A binder for this winged helix-turn-helix DNA-binding protein from Halobacteria has a mixed surface to cover. Exposed leucines and prolines lie among lysines, glutamates and an arginine, so burying the nonpolar groups risks taking water away from the charged ones.

Target sequence: MRESLRTTLEELPPSAKLVYKTLEYEGSLTQGQIASQSLLPSRTVRYALSTLQDEGVVDEELYIQDARKRLYSLSTDEEPGQFETTASA

Starting minibinder, 88 residues: MSRAERLVTDMFEEIKKRVAELGDEELEKFVEKNEKDVLENVRNGDYKGRLKQAAKFIRRFEGILDDLVDKFVNVFVFYLDIEEPPSQ

Structure prediction before any mutation:
Amino acid sequence: MRESLRTTLEELPPSAKLVYKTLEYEGSLTQGQIASQSLLPSRTVRYALSTLQDEGVVDEELYIQDARKRLYSLSTDEEPGQFETTASA
Amino acid sequence: MSRAERLVTDMFEEIKKRVAELGDEELEKFVEKNEKDVLENVRNGDYKGRLKQAAKFIRRFEGILDDLVDKFVNVFVFYLDIEEPPSQ
């Protein structure tokens, strides 16, 4: 749902858009890594992640190195990702 | 002058006009520095640097020029990287 995703992203607060973009560039990050990479305050990052999760745009999983932490990543469709043409048409 | 640089320059022209109307010299200096840093990041393909400059802009202007903060981030999220890949 690329059209639905874009509409969702356009309605997000600016900090949530920035967190989304940070994850798009970096892949999976902990909350602390997102704050460090984005230069946003940790409280702002937490609210942004909550917003993104509520919209179904971000997933979380256990951080293998420290189970008290979560890894956040962009939600993906379960389509075969690496073999479709990556043409950006 | 790349397309991305023109988008940044055009965006900052609007920001400078709005900040000048406020009459706040420190905000004017911030915007001039932010524009230079963003253009450098764009020229170097430094996505992390661009995101950091966007965060600085959000932090400085939220609550002051919220419409411009939305525009700034929309350009960075939708127009520079997602919607207009470099033509090759």

All structures here are predicted, and every binding outcome is computed from their interfaces rather than measured. Each mutant is made from, and compared with, the best design so far, called the baseline.

## A55P+K56E

If A55P+K56E is tested, it is expected to come out behind the baseline. In binder helix 3, A55 rests against target L39. Proline keeps that contact and adds target L18, while glutamate at 56 loses the lysine's faint touch on L39. Proline may strain the helix, but its effect cannot be separated from the charge reversal. Neither substitution is kept.

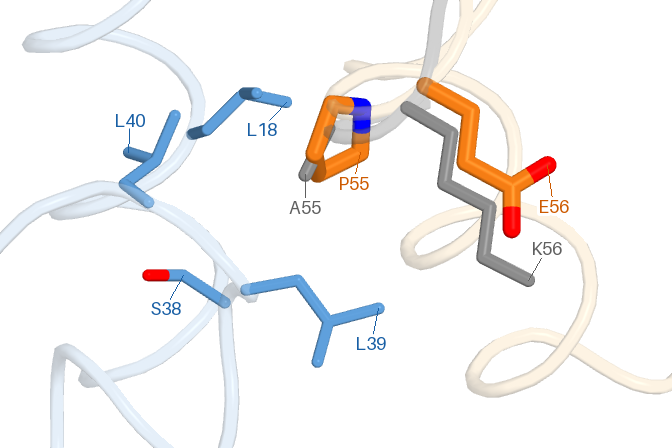
A55P+K56E, with old side chains in gray, new ones in orange and target L18, S38, L39 and L40 in blue. Here and below, any dashes link polar atoms that lie close in one sampled model; a bond that most other predictions lack is treated as absent in the text.

## L51I+R59Q

The L51I+R59Q variant shows improved predicted binding. At 51, in helix 3, isoleucine still meets target L18 and T22 but trades K21 for Y25 and S38. Glutamine at 59 preserves the hydrogen bond to the backbone of target L39 and adds packing against P41. Binder A54 also reaches target L18. A closer fit along the helix may explain the gain, though either substitution could be responsible. The pair becomes the baseline.

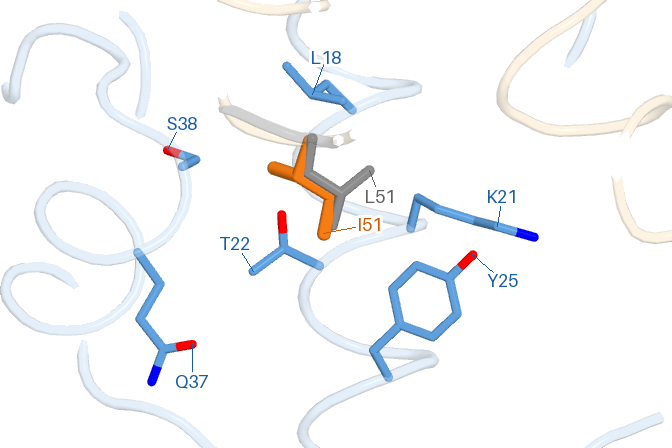
L51I with target L18, K21, T22, Y25 and S38.

## Y47R

In the Y47R variant, modelled recognition of the target is intact, about equal to the baseline's. Arginine lies against target Y25 as the tyrosine does, suggesting that this helix 3 contact does not require a ring. The baseline keeps Y47.

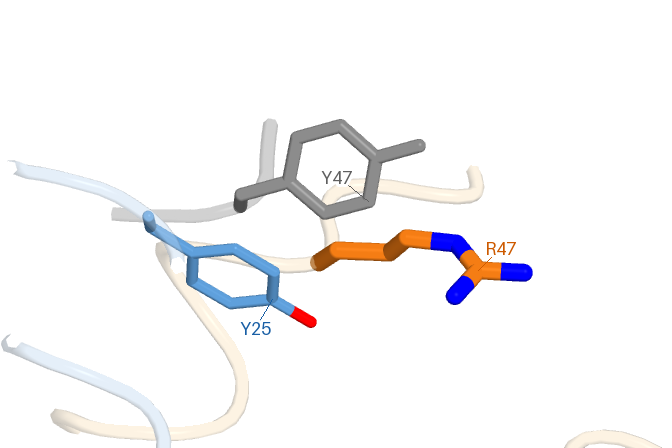
Y47R beside target Y25.

## F78H

As far as predicted binding goes, F78H is detrimental. In binder helix 4, F78 covers target L9 and E10, whereas histidine holds only L9. The smaller, more polar ring probably buries this patch less well, and it is not kept.

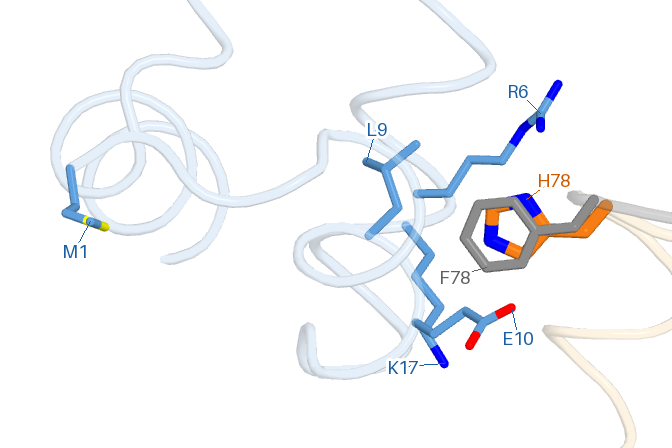
F78H with target R6, L9 and E10.

## F78S

The F78S variant's computed affinity is lower than the baseline's. Serine makes no lasting contact with target L9, E10 or any other target residue, which fits a need for nonpolar bulk here. Farther off, target Y25 loses binder I51 and its hydrogen bond with binder D81, while gaining binder K48. F78 stays.

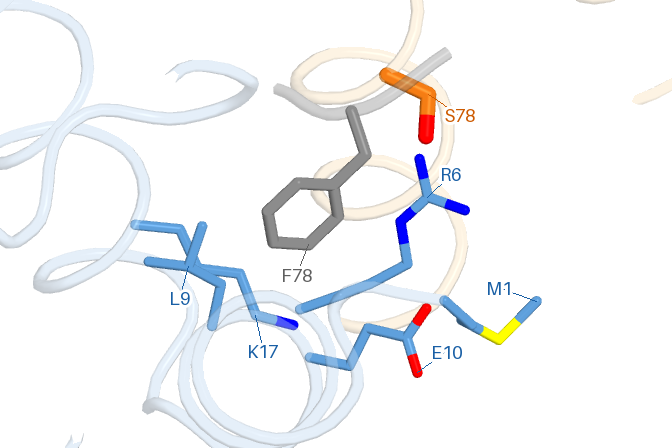
F78S with target R6, L9 and E10.

## D70E

Predicted affinity after D70E stands about level with the baseline's. In helix 4, D70 forms a salt bridge with target K17, while the longer glutamate only grazes K17 and P14. The bridge apparently contributes little net binding, as is common for ion pairs near water. D70 is retained.

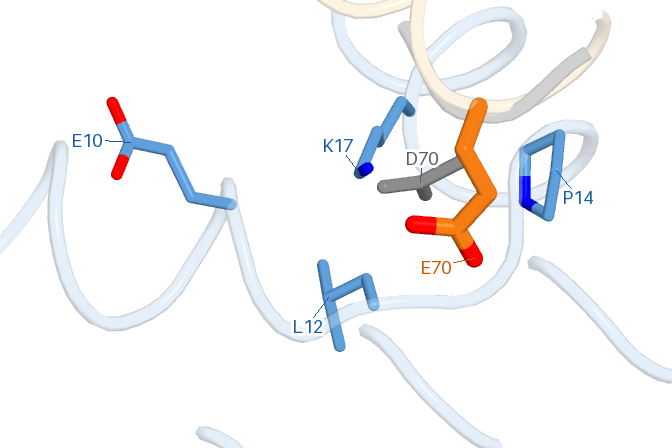
D70E near target P14 and K17.

## F78L

If F78L is tested, it is expected to finish about even with the baseline. Leucine packs against target L9 and E10 just as phenylalanine does. Set beside histidine and serine, this suggests that the position needs a sizeable hydrophobic group, which need not be aromatic. The baseline is unchanged.

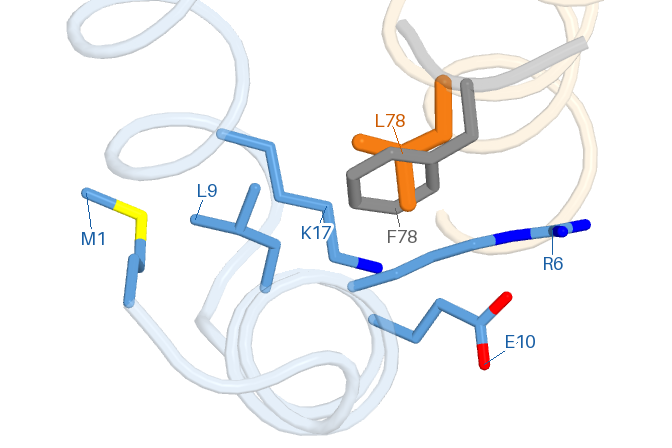
F78L with target R6, L9 and E10.

## A55G

The A55G variant shows improved binding in the model. Alanine presses on target L39 and L40, whereas glycine only brushes L18, S38 and L40, and binder K56 now settles against target L39. Glycine usually costs helix stability, but removing the methyl group may let helix 3 sit more comfortably against this target loop. A55G is carried forward.

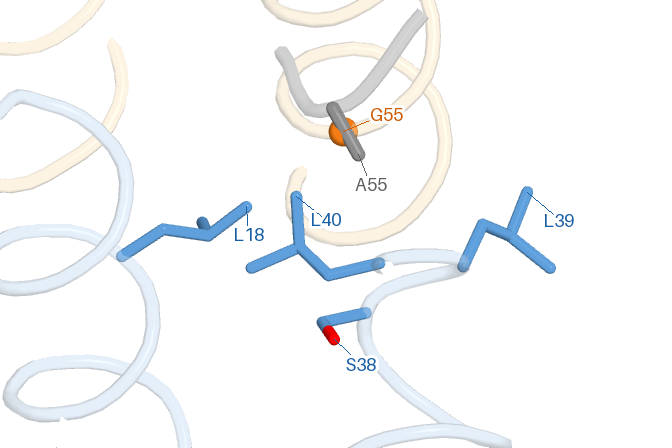
A55G with target L18, S38, L39 and L40.

## I58Y+D81F

In the I58Y+D81F variant, predicted recognition of the target is poorer. Tyrosine at 58, in helix 3, keeps target P14, L18 and L40 and extends to S15 and T44. Target L18 loses binder I51 but gains binder V73. At binder loop position 81, phenylalanine lies on target K21, giving up the aspartate's salt bridge to it and hydrogen bond to target Y25, while removing a like charge near target E24. Crowding at 58 or the lost polar bonds could outweigh the added packing. Both are dropped.

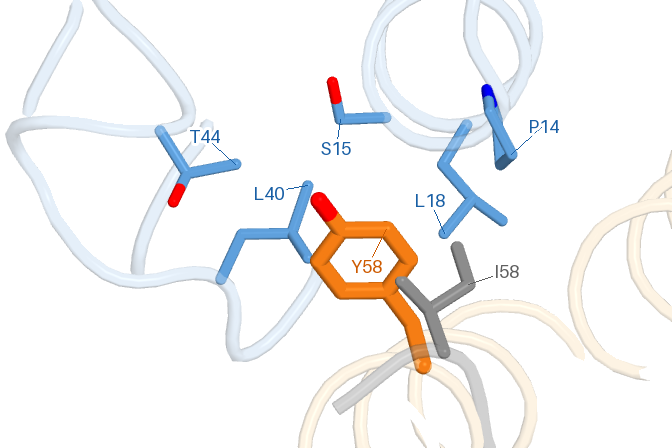
I58Y with target P14, S15, L18, L40 and T44.

## Y47I+R50I

For binding the target, Y47I+R50I is predicted to be beneficial. In helix 3, I47 stays on target Y25 without the tyrosine's hydrogen bond to E26. I50 loses the arginine's hydrogen bond to target Y25 and finds no stable partner on the target. Meanwhile binder F76 gains target L18 and K21, and binder V77 gains target Y20, although target K21 loses its polar bonds to binder V77 and D81. The binder seems to resettle, exchanging polar bonds for helix 4 packing. Both substitutions join the baseline, their separate shares unknown.

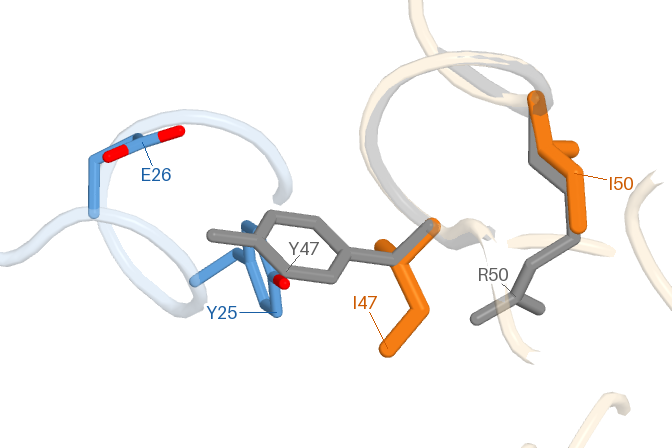
Y47I+R50I beside target Y25 and E26.

## V69P

The V69P variant's modelled affinity is higher than the baseline's. Valine and proline both sit against target P14, so the contacts do not explain the gain. Proline's rigid backbone might steady this part of helix 4. V69P is carried forward.

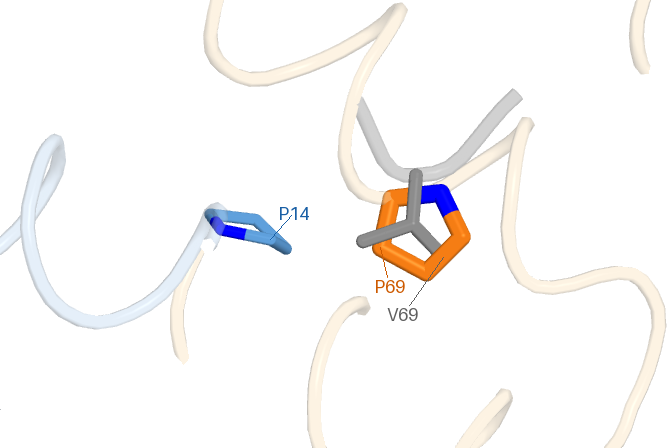
V69P beside target P14.

## F76S

Computed affinity after F76S stands far below the baseline's. The helix 4 phenylalanine lies across target L18 and K21, and serine holds neither. Despite some new packing elsewhere, binder I51, K52 and V77 let go of target Y25, S36 and K17, respectively. The ring probably helps seat both helices, and F76 stays.

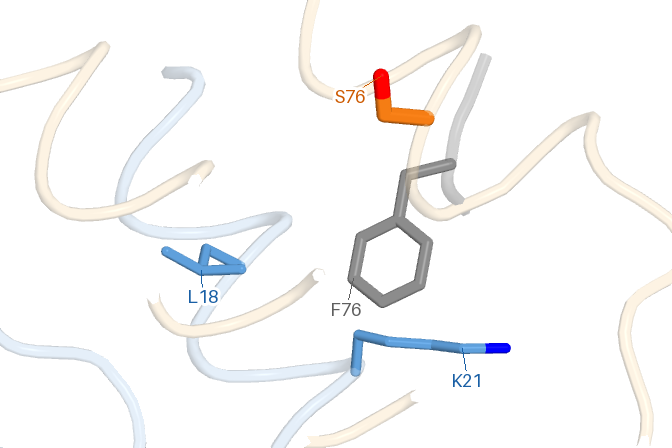
F76S with target L18 and K21.

## K52E+E84D

If K52E+E84D is tested, it is predicted to come out about level with the baseline. Glutamate at 52, in helix 3, still leans on target L39 but lacks the lysine's hydrogen bond to the S36 backbone. Binder loop residue 84 loses a marginal contact with target Y25, and the salt bridge from binder K48 to target E26 disappears. These interactions appear dispensable here. Neither substitution is adopted.

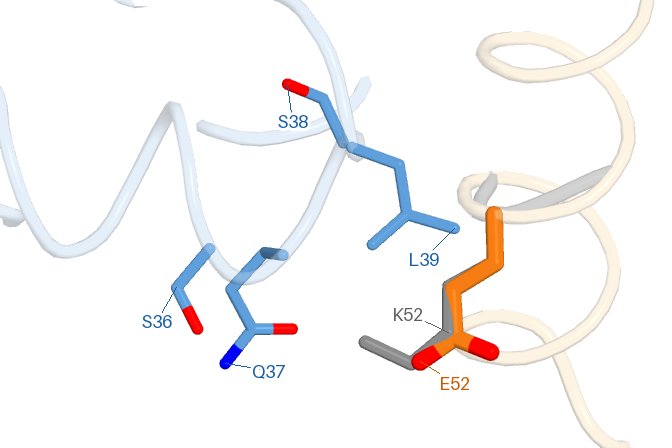
K52E with target S36, Q37, S38 and L39.

## I58L+P69A

The I58L+P69A variant shows reduced predicted binding. Leucine at 58 keeps target P14 and L18 but misses L40, and alanine at 69 only skims target P14. Either loss of nonpolar packing could account for the decline, and this mutant alone cannot distinguish them. The baseline stands.

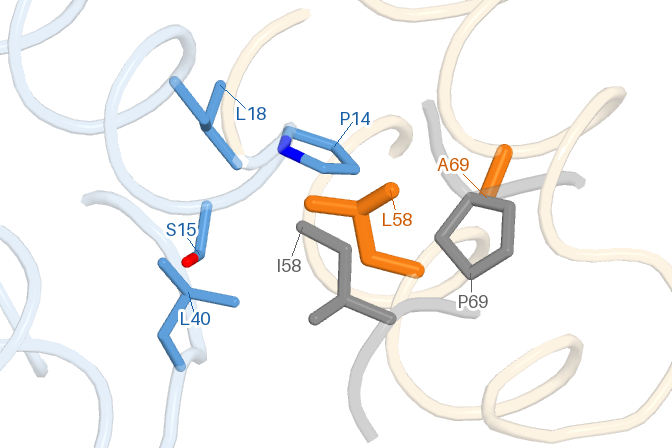
I58L+P69A with target P14, L18 and L40.

## F78E

In the F78E variant, modelled recognition of the target is far poorer. In the current baseline F78 spans target M1, R6, L9 and E10, and glutamate has no persistent hold on any of them. Binder F76 also loses target K21, and binder V77 loses target K17 and Y20. A carboxylate is costly to bury and may be repelled by target E10, which could loosen the neighboring stretch of helix 4. F78 is retained.

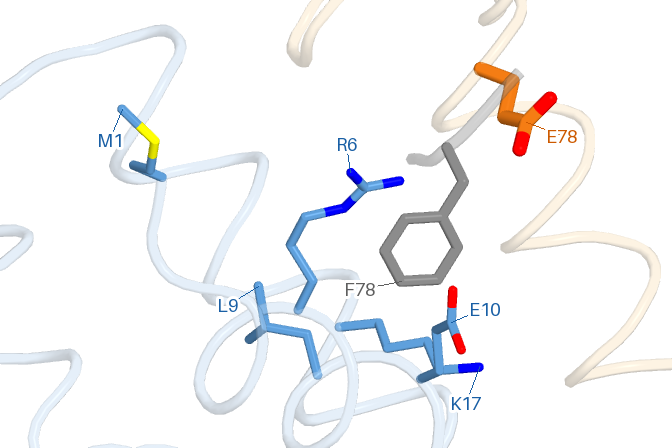
F78E with target M1, R6, L9 and E10.

## K56M+Q59I

As far as computed binding goes, K56M+Q59I is roughly neutral. Methionine at 56 rests on target L39 as lysine does. Isoleucine at 59 keeps target L40 and P41, but its side chain cannot hydrogen-bond to the L39 backbone. Either that bond is worth little or the greasier side chains compensate for it. The pair is not carried forward.

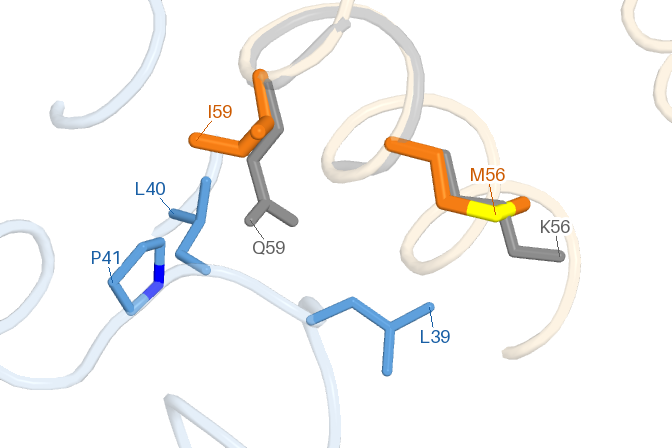
K56M+Q59I with target L39, L40 and P41.

## I58L+P69T

The I58L+P69T variant's expected affinity is lower than the baseline's. This time leucine at 58 keeps target P14, L18 and L40, while threonine at 69 makes only glancing contact with P14. That points toward position 69, without isolating it. Neither substitution is kept.

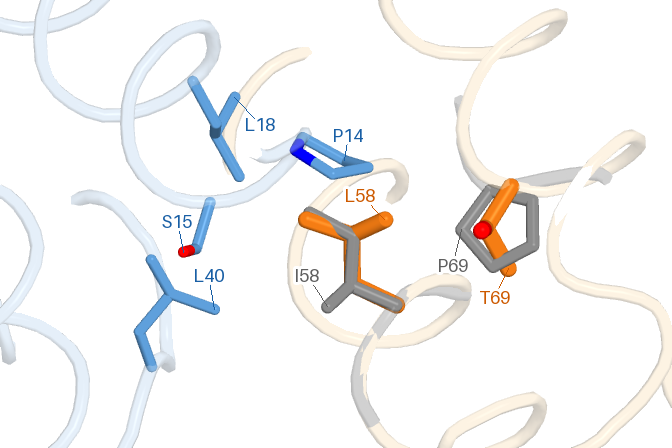
I58L+P69T with target P14, L18 and L40.

## V73T+Y79L

Predicted affinity after V73T+Y79L falls far below the baseline's. In helix 4, threonine at 73 stays on target P14 but replaces packing against K17 with a hydrogen bond. Leucine at 79 loses both the tyrosine's packing and its hydrogen bond with target R6. Binder F76 comes off target L18 and K21, and binder V77 off target Y20, while binder L80 and D81 engage target K21. Helix 4 seems to shift unfavorably, through either substitution or both. The baseline is unchanged.

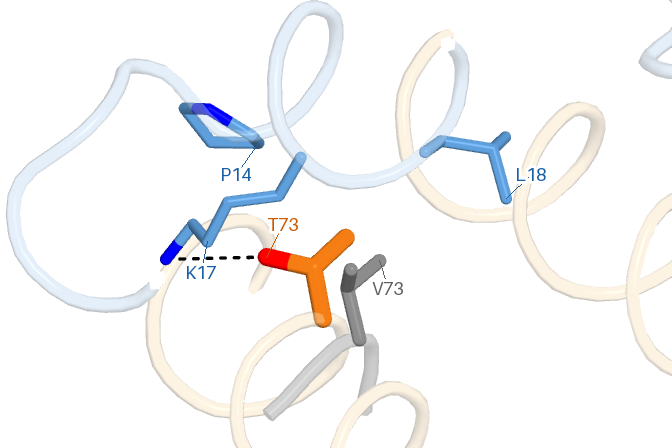
V73T with target P14, K17 and L18.

## I58L

If I58L is tested alone, it is expected to come out about level with the baseline. Leucine retains target P14, L18 and L40 and adds S15, while binder D70 takes the place of binder V73 against target P14. Since leucine is tolerated, the declines with I58L+P69A and I58L+P69T most likely come from losing the proline. I58 stays.

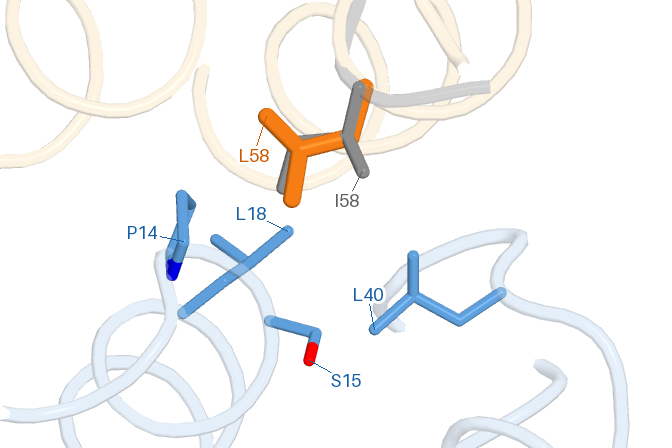
I58L with target P14, S15, L18 and L40.

## The resulting design

The best design carries Y47I+R50I+L51I+A55G+R59Q+V69P. It is predicted to bind far better than the starting design, and its interface is modelled with confidence.

Final sequence: MSRAERLVTDMFEEIKKRVAELGDEELEKFVEKNEKDVLENVRNGDIKGIIKQAGKFIQRFEGILDDLPDKFVNVFVFYLDIEEPPSQ

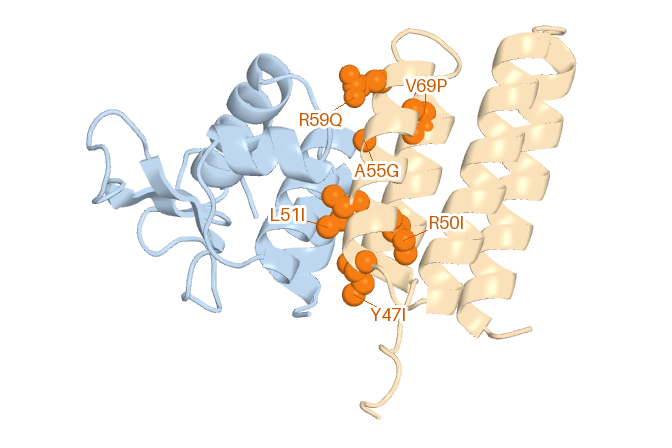
The final complex, with the target in pale blue, the binder in pale orange and side chains that differ from the start as orange spheres.

## What this target wants

The predictions favor well-fitted nonpolar packing from binder helices 3 and 4. Helix 4 has the clearest preferences: phenylalanine over serine at 76, against target L18 and K21; a large hydrophobe such as phenylalanine or leucine at 78, against target L9 and E10; and proline at 69, against target P14. Binder V73 and Y79 are worth preserving, though they are only tested together.

On helix 3, the predictions favor glycine at 55 beside the target's L39 loop, and isoleucine or leucine at 58 over target P14, L18 and L40. Isoleucines at binder positions 47, 50 and 51 and glutamine at 59 are supported as members of pairs. Several salt bridges and hydrogen bonds can be lost at little predicted cost.

The substitutions to avoid are polar residues at binder position 78, especially glutamate, serine at 76, and valine, alanine or threonine in place of P69. The combinations A55P+K56E, I58Y+D81F and particularly V73T+Y79L are also predicted to weaken binding.